# Side-chain preferences of a nanobody modelled against a Pseudomonas lipoprotein

The target is a lipoprotein from the Pseudomonas syringae group, possibly a single domain of the full protein. Its site consists mainly of strands from the two ends of the chain, with neighbouring loop residues. The binder is a 126-residue nanobody.

Target sequence: MEFSGWAIDTANQDAPKEIRLRLSGYKGTPTTFKDPVIVDRPDLVKVFNNEKLLKTGFALKADLSPLESGGYSVVIEIPGTTSSTLCQTKVLLVIE

Starting nanobody: QVQLVESGGGLVQAGGSLRLSCAVSGRLSSRSTRGWFRQAPGKEREFVAGIPADPKIRYVADSAKGRFTISRDNAKNSVYLQMDSLKPEDTALYYCAAIRREGNVYGFDPALFDYWGQGTQVTVSS

Folding the sequences together gives this model.
Amino acid sequence: MEFSGWAIDTANQDAPKEIRLRLSGYKGTPTTFKDPVIVDRPDLVKVFNNEKLLKTGFALKADLSPLESGGYSVVIEIPGTTSSTLCQTKVLLVIE
Amino acid sequence: QVQLVESGGGLVQAGGSLRLSCAVSGRLSSRSTRGWFRQAPGKEREFVAGIPADPKIRYVADSAKGRFTISRDNAKNSVYLQMDSLKPEDTALYYCAAIRREGNVYGFDPALFDYWGQGTQVTVSS
């Protein structure tokens, strides 16, 4: 499964230094995927008029085979010094 | 040449149901991710639901959760959106869209989608 999206570090109005993907089901600890391929987004640079936002796209290959059937919240994590910023995508992933 | 053609839109009272269909003409793999987007007047186009190649996987916007169901019929190379419990805020032009690349590609950014239909109007009255 390849996840494609984008994220912005809103605190610094900059591309985030690291992006992680969390899938949160009804069971315990969320499943986290790391180290996506970074993708240039010149369209976002133009939309937000900010050259710092070029490297905000990502593509992440994730193995979903260990996951049980159910609904999963899709969350983008931007790790920080003290705590992570969690961006809820408002999209539910359903595995049947 | 790929063309996507939506149908099934119309006028319906709040609480009602509609089923949208999207037919494909031309060469588009049945293993491509398909999606539904919508655009209300004065608003940006927003993601509604998607279905990748894996038949066990679907994804849906929170605003449509529990009310809208995306499905596909690979024999007809068609995709559907069943819309139940419709609300006036669902009023919009609904677009079928597809990603050209085969495989299990997940995304809800319009920029990811290569092919777009002309849209079908859904109007929900109070």
């Amino acid at each position: 499964m390849e996840f494609s999206g984008w994220a912005i570090d809103t605190a610094n109005q900059d591309a985030p230094k690291e992006i992680r993907l969390r899938l949160s089901g009804y069971k315990g600890t969320p499943t986290t995927f790391k180290d996506p391929v970074i993708v240039d987004r010149p369209d976002l640079v133009k939309v937000f008029n900010n050259e710092k936002l070029l490297k905000t796209g990502f593509a992440l290959k994730a193995d979903l085979s260990p996951l049980e059937s159910g609904g999963y919240s899709v969350v983008i994590e931007i790790p920080g010094t003290t705590s992570s910023t969690l961006c809820q995508t408002k999209v539910l992933l359903v595995i049947e | 040449q790929v063309q996507l053609v939506e149908s099934g839109g119309g006028l319906v009272q709040a609480g009602g149901s509609l089923r949208l269909s999207c037919a494909v003409s031309g060469r588009l793999s049945s293993r491509s991710t398909r999606g539904w987007f919508r655009q209300a007047p004065g608003k940006e186009r927003e993601f509604v639901a998607g279905i990748p190649a894996d038949p066990k996987i679907r994804y849906v916007a929170d605003s449509a959760k529990g009310r809208f169901t995306i499905s596909r019929d690979n024999a007809k190379n068609s995709v559907y959106l069943q819309m139940d419990s419709l609300k006036p805020e669902d009023t919009a032009l609904y677009y079928c869209a597809a990603i050209r690349r085969e495989g299990n590609v997940y995304g809800f950014d319009p920029a990811l989608f290569d092919y777009w239909g002309q849209g079908t109007q859904v109007t929900v009255s109070s």

Numbering is sequential along each chain rather than by an antibody scheme, and residues belong to the binder unless marked as the target's. Initially, CDR2 and the adjoining framework form backbone hydrogen bonds with target Lys90, Leu92, Val94 and Glu96, while CDR3 does so with target Glu2 and Ser4.

All structures and outcomes are computational predictions, untested by experiment. Each mutant is made from, and compared with, the best design so far, called the working design.

## 1. Position 112

The CDR3 mutant p.Leu112Ile is level with the working design by the score and is not retained. Both isomers pack against target Ser4, so moving the side chain's branch point appears to matter little.

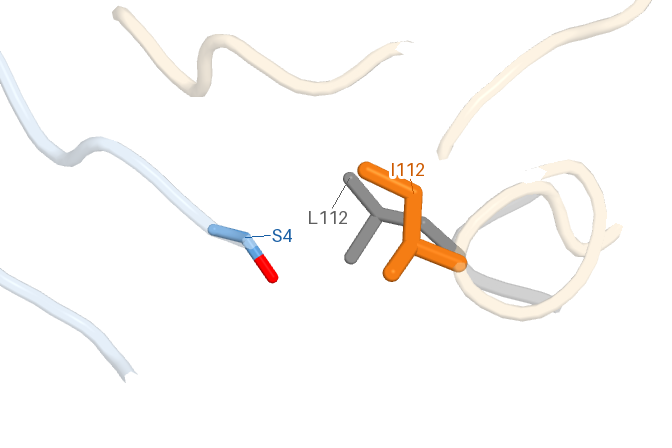
Close-up of p.Leu112Ile beside target Ser4, with the old side chain gray, the new one orange and target residues blue. The close-ups each come from a single predicted structure, whose polar contacts are dashed; the text counts only contacts that most of the models share.

## 2. Positions 101 and 105

With p.Arg101Lys/p.Val105Asn in CDR3, the score is essentially unchanged, and neither mutation is kept. Arg101 forms a salt bridge with target Glu2, which Lys101 only grazes; position 105 skims the same glutamate before and after. Lysine preserves the positive charge, which may soften the loss of the bridge.

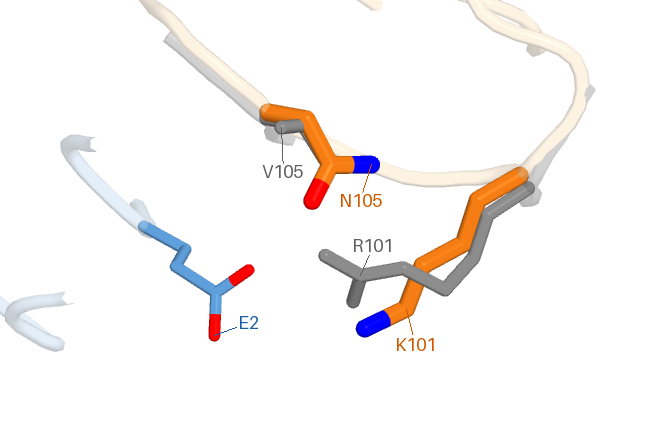
The p.Arg101Lys/p.Val105Asn mutations with target Glu2.

## 3. Position 59

The CDR2 mutant p.Tyr59Phe is superior by the score and becomes the working design. Tyr59 packs against target Val91 and Leu93, and Phe59 adds target Met1 and Phe3, joining both ends of the target chain. Removing the hydroxyl probably lets the ring settle into this hydrophobic patch without burying a polar group. Nearby, Phe108 takes over target Val74 from Tyr106, and Asp109 gains packing on target Trp6.

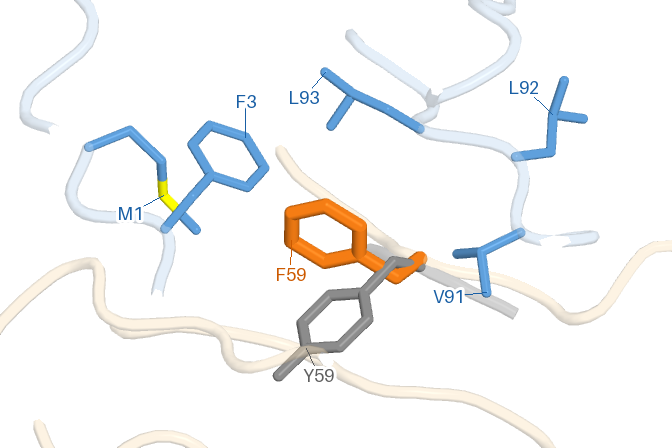
The p.Tyr59Phe mutation among target Met1, Phe3, Val91, Leu92 and Leu93.

## 4. Positions 58 and 109

By the score, p.Arg58Gly/p.Asp109Leu is far inferior. Two salt bridges disappear: Arg58 in CDR2 with target Glu96, and Asp109 in CDR3 with target Arg41. The backbone bond to target Val94 and the packing on target Trp6 survive. Lost charge pairing and glycine's flexibility could both contribute, but this mutant cannot separate them.

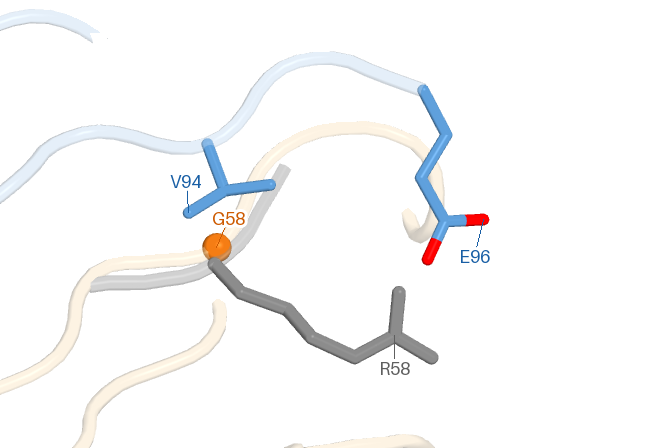
The p.Arg58Gly mutation with target Val94 and Glu96.

## 5. Position 109

The mutant p.Asp109Asn ties with the working design, which stays in place. The neutral amide gives up the salt bridge and lies only lightly against target Gly5, Trp6 and Arg41. That bridge therefore seems dispensable when a similarly sized polar residue takes over.

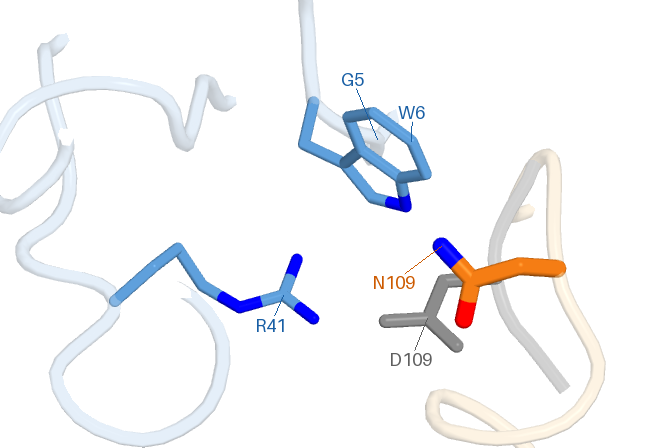
The p.Asp109Asn mutation near target Gly5, Trp6 and Arg41.

## 6. Position 59

Introducing p.Phe59Glu gives a far inferior score. No reliable binding arrangement is predicted, so new contacts cannot be assigned. A carboxylate is presumably costly to bury where the ring lay against target Met1, Phe3, Val91 and Leu93.

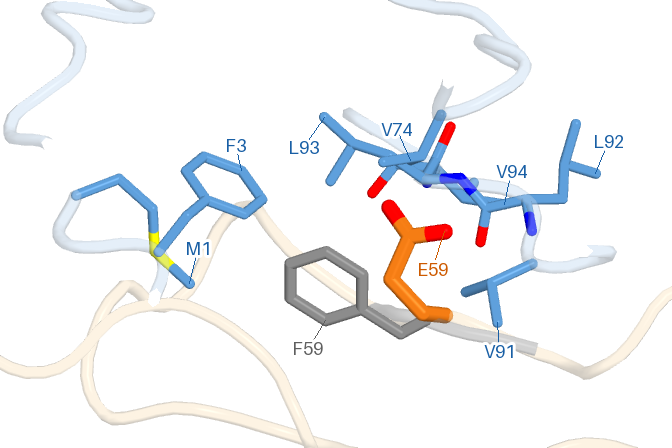
The p.Phe59Glu mutant laid onto the earlier design's pose, with target Met1, Phe3, Val91 and Leu93.

## 7. Positions 59, 106 and 112

The triple mutant p.Phe59Tyr/p.Tyr106Phe/p.Leu112Asp is inferior by the score. Tyr59 packs only on target Leu93. In CDR3, Phe106 keeps the backbone bonds to target Glu2 and Ser4 but loses target Met1, while Asp112 swaps packing on target Ser4 for a hydrogen bond. Thinner hydrophobic packing is a plausible cause, though no mutation is isolated.

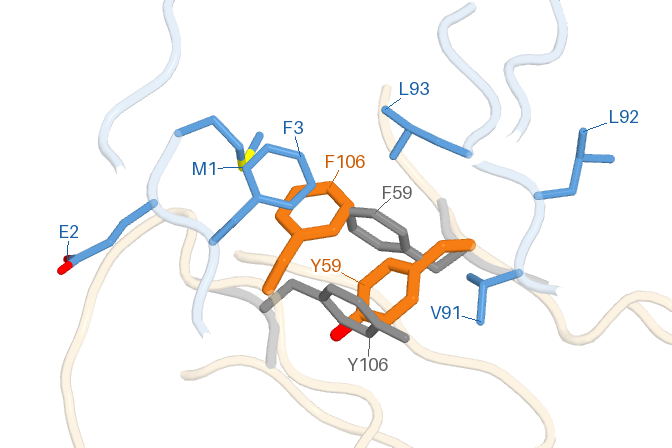
The p.Phe59Tyr/p.Tyr106Phe mutations with target Met1, Phe3, Val91 and Leu93.

## 8. Position 59

The score ranks p.Phe59Met as inferior. Methionine still reaches target Phe3, Val91 and Leu93 but misses target Met1, and Phe108 loses target Val74. Hydrophobicity alone seems insufficient: a flat, rigid ring probably fills this space better than a flexible chain.

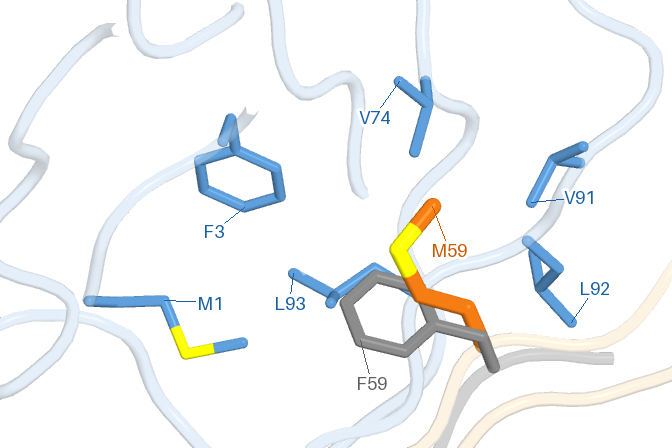
The p.Phe59Met mutation with target Met1, Phe3, Val74, Val91 and Leu93.

## 9. Positions 101, 104 and 108

Combining p.Arg101Phe/p.Asn104Met/p.Phe108His in CDR3 yields an inferior score. Phe101 has no lasting contact to replace the salt bridge with target Glu2, whereas Met104 reproduces the contacts of asparagine. His108 packs on target Thr89 and Val91, without phenylalanine's contact with target Val74 or backbone bond to target Ser4. The losses at either 101 or 108 could account for the decline.

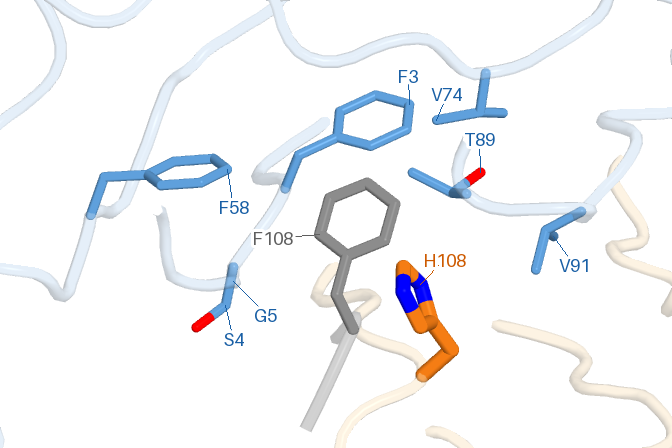
The p.Phe108His mutation with target Ser4, Val74, Thr89 and Val91.

## 10. Position 106

On its own, p.Tyr106Arg is inferior by the score. Arginine retains the packing on target Met1 and Phe3 and the backbone bonds to target Glu2 and Ser4. Elsewhere, Ile57 gains target Met1 and Asp109 loses target Trp6. These contacts explain little, although a charged group may suit the nonpolar surroundings poorly.

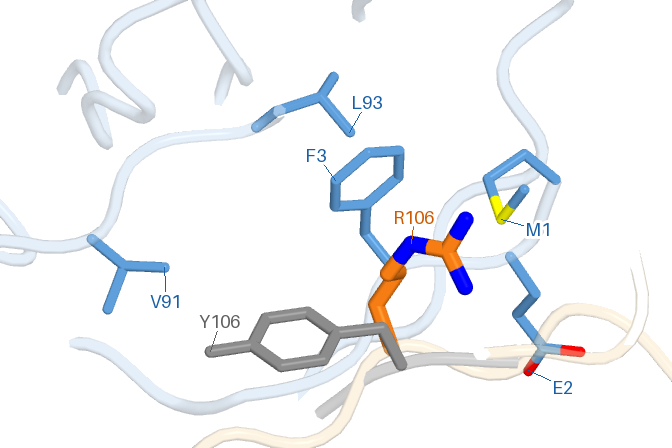
The p.Tyr106Arg mutation with target Met1, Glu2 and Phe3.

## 11. Positions 57, 59 and 106

For p.Ile57Leu/p.Phe59Asn/p.Tyr106Phe, the score is inferior. Leu57 in CDR2 packs on target Met1, Leu64 and Ile95, where isoleucine made only glancing contacts, and Phe106 adds target Val91. The small, polar Asn59, however, merely brushes target Val91, Leu92 and Leu93. Losing the central ring probably outweighs the extra packing around it.

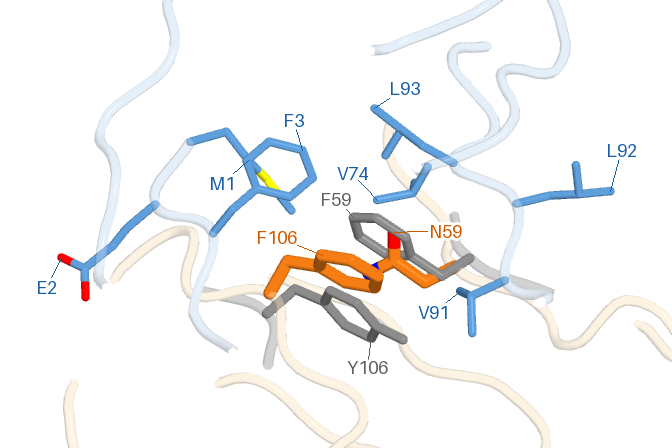
The p.Phe59Asn/p.Tyr106Phe mutations with target Met1, Phe3, Val91 and Leu93.

## 12. Positions 58, 105 and 109

The mutant p.Arg58Met/p.Val105Asn/p.Asp109Met is far inferior by the score, and its complex cannot be modelled with confidence. It removes the charges that paired with target Glu96 and Arg41, as mutant 4 did. Since Asn105 was tolerated in mutant 2, suspicion falls mainly on the two methionines.

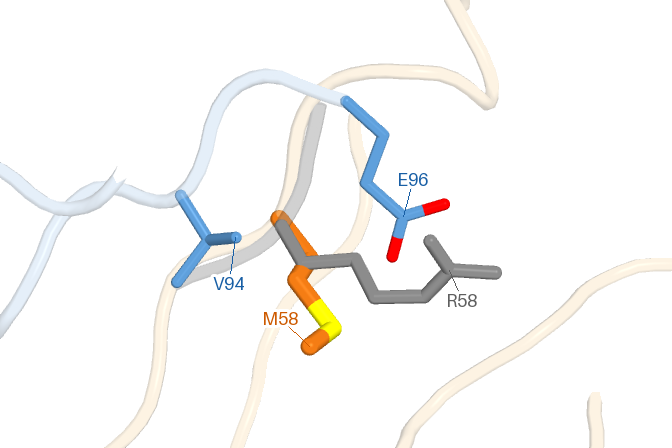
The p.Arg58Met mutation with target Val94 and Glu96.

## 13. Positions 59 and 112

An inferior score follows p.Phe59Tyr/p.Leu112His. His112 packs on target Ser4 as leucine does, but Tyr59 loses target Met1 and Phe3. The contacts of Phe108 with target Val74 and Asp109 with target Trp6 also go. This largely reverses mutant 3, making the restored hydroxyl the likelier cause.

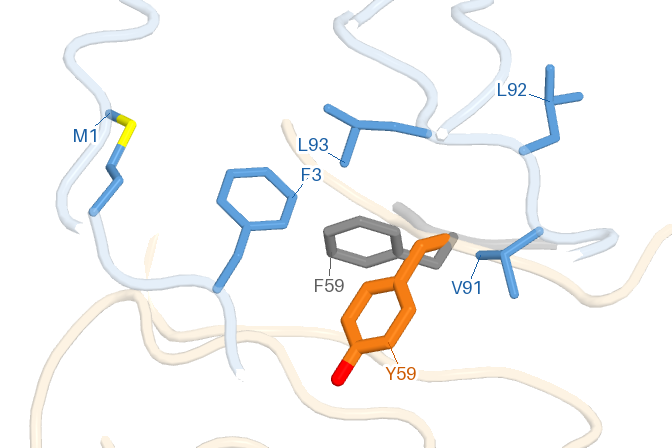
The p.Phe59Tyr mutation with target Met1, Phe3, Val91 and Leu93.

## 14. Position 107

In CDR3, p.Gly107Lys makes no appreciable difference to the score and is not adopted. Both residues have only marginal contact with target Ser4. The position evidently has room for a long side chain, perhaps because it can point into solvent.

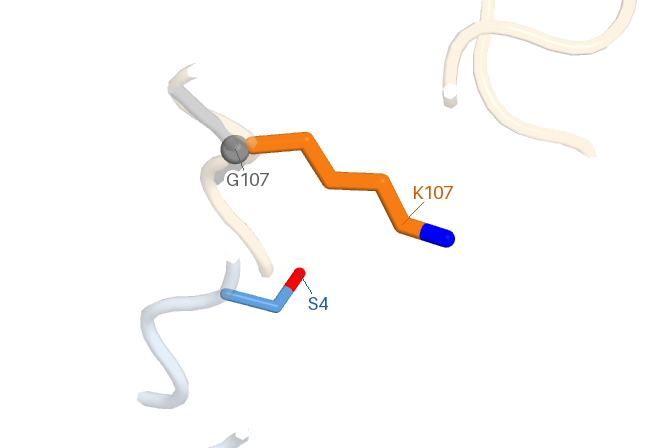
The p.Gly107Lys mutation beside target Ser4.

## 15. Position 109

Taken alone, p.Asp109Leu is inferior by the score. Leucine keeps the packing on target Trp6 but cannot pair with target Arg41, and Phe108 loses target Val74. Because asparagine was tolerated, polarity or shape seems to matter more than charge. The larger decline in mutant 4 suggests that p.Arg58Gly carried its own cost.

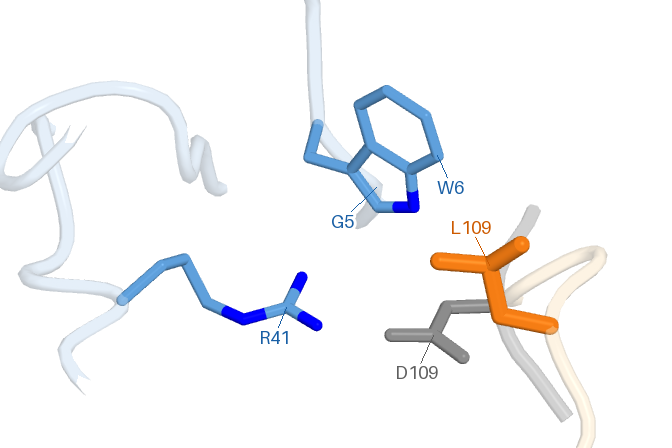
The p.Asp109Leu mutation near target Gly5, Trp6 and Arg41.

## 16. Positions 53 and 105

The score finds p.Ala53Pro/p.Val105Leu superior, and both mutations enter the working design. The longer Leu105 packs against target Glu2, which valine scarcely reached, and Tyr106 gains target Val91. Position 53 has no persistent target contact in either form, though proline may stiffen CDR2. Either mutation could be responsible.

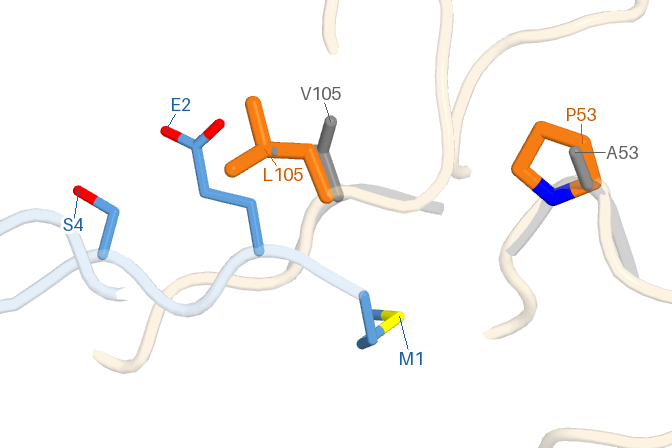
The p.Ala53Pro/p.Val105Leu mutations with target Met1, Glu2 and Ser4.

## 17. Positions 56, 107 and 108

With p.Lys56Arg/p.Gly107Ser/p.Phe108Asn, the design is superior by the score, and all three are carried forward. Arg56 in CDR2 preserves the backbone bond to target Glu96. Ser107 packs on target Ser4 and hydrogen-bonds to its backbone, while Ile57 gains target Ile95.

Asn108, in contrast, only grazes target Thr89 and Val91. It gives up a backbone bond to target Ser4 and the packing of Phe108 on target Phe3, Leu21, Phe58, Val74, Ile76 and Thr89. The serine's new bond may compensate, but the contacts do not fully explain the gain.

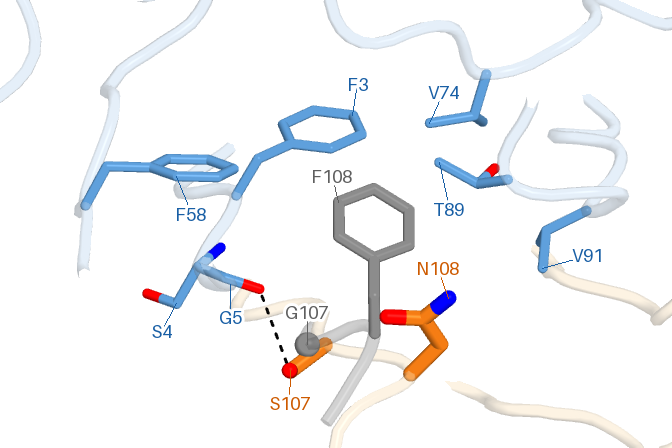
The p.Gly107Ser/p.Phe108Asn mutations with target Phe3, Ser4, Val74, Thr89 and Val91.

## 18. Positions 56 and 59

The mutant p.Arg56Lys/p.Phe59Tyr proves far inferior by the score. Lys56 maintains the backbone bond to target Glu96, whereas Tyr59 holds target Met1 and Leu93 but loses target Phe3 and Val91. The hydroxyl is again the likelier culprit, although a contribution from position 56 cannot be excluded.

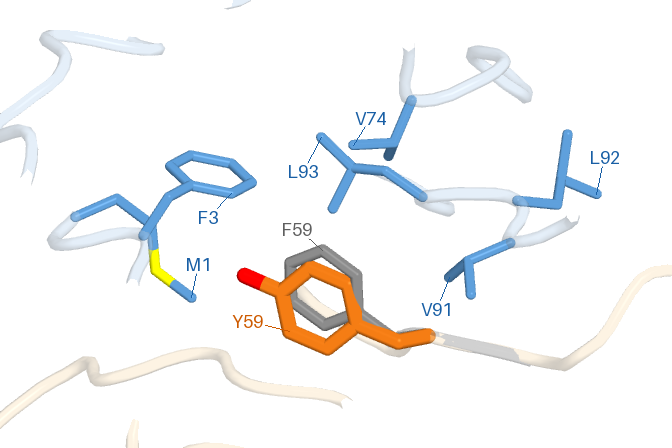
The p.Phe59Tyr mutation among target Met1, Phe3, Val91 and Leu93.

## 19. Positions 101, 105 and 107

By the score, p.Arg101Thr/p.Leu105Tyr/p.Ser107Gly is far inferior. Thr101 loses the salt bridge to target Glu2, and Gly107 loses the hydrogen bond and packing at target Ser4. Tyr105 still packs on target Glu2. New contacts from Tyr106 to target Val74 and Asp109 to target Trp6 apparently cannot offset the weaker modelled hold on this strand.

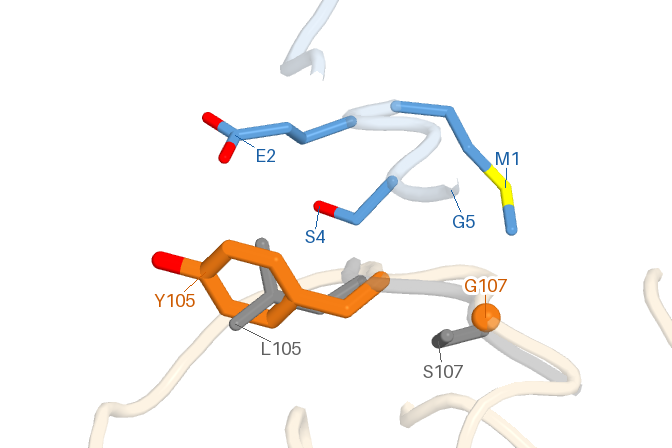
The p.Leu105Tyr/p.Ser107Gly mutations with target Met1, Glu2, Ser4 and Gly5.

## The final design and what the target favors

The best design overall is mutant 17, which carries p.Ala53Pro/p.Lys56Arg/p.Tyr59Phe/p.Val105Leu/p.Gly107Ser/p.Phe108Asn. It is far superior to the starting nanobody by the score, and its interface is predicted with confidence.

Final nanobody: QVQLVESGGGLVQAGGSLRLSCAVSGRLSSRSTRGWFRQAPGKEREFVAGIPPDPRIRFVADSAKGRFTISRDNAKNSVYLQMDSLKPEDTALYYCAAIRREGNLYSNDPALFDYWGQGTQVTVSS

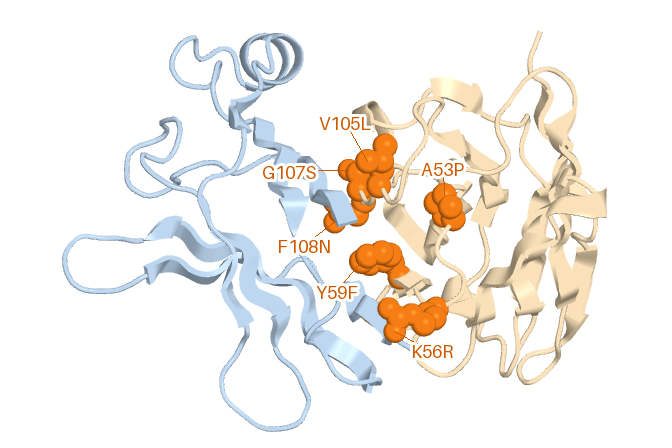
The whole final complex, with the target pale blue, the binder pale orange and side chains that differ from the start as orange spheres.

The predictions favor a binder that pairs its backbone with both ends of the target chain. Arg56, Arg58, Val60 and Asp62 bond to target Glu96, Val94, Leu92 and Lys90, respectively, while Asn104 and Tyr106 bond to target Glu2, and Tyr106 also to target Ser4. Between these strands, the clearest preference is for phenylalanine at 59, against target Met1, Phe3, Val91 and Leu93. Phe47, Pro52, Ile57 and Tyr106 surround it with further nonpolar packing.

At the edges, the models favor a positive residue at 101 facing target Glu2 and a small polar one, aspartate or asparagine, at 109 near target Arg41. Arg58 seems worth keeping, although its salt bridge is absent from the final model. Pro53, Arg56, Leu105, Ser107 and Asn108 are supported only in combination, and 112 accepts leucine or isoleucine.

The predictions disfavor tyrosine, methionine and especially glutamate at 59, arginine at 106, leucine at 109, and removing the charges at 58 and 109 together.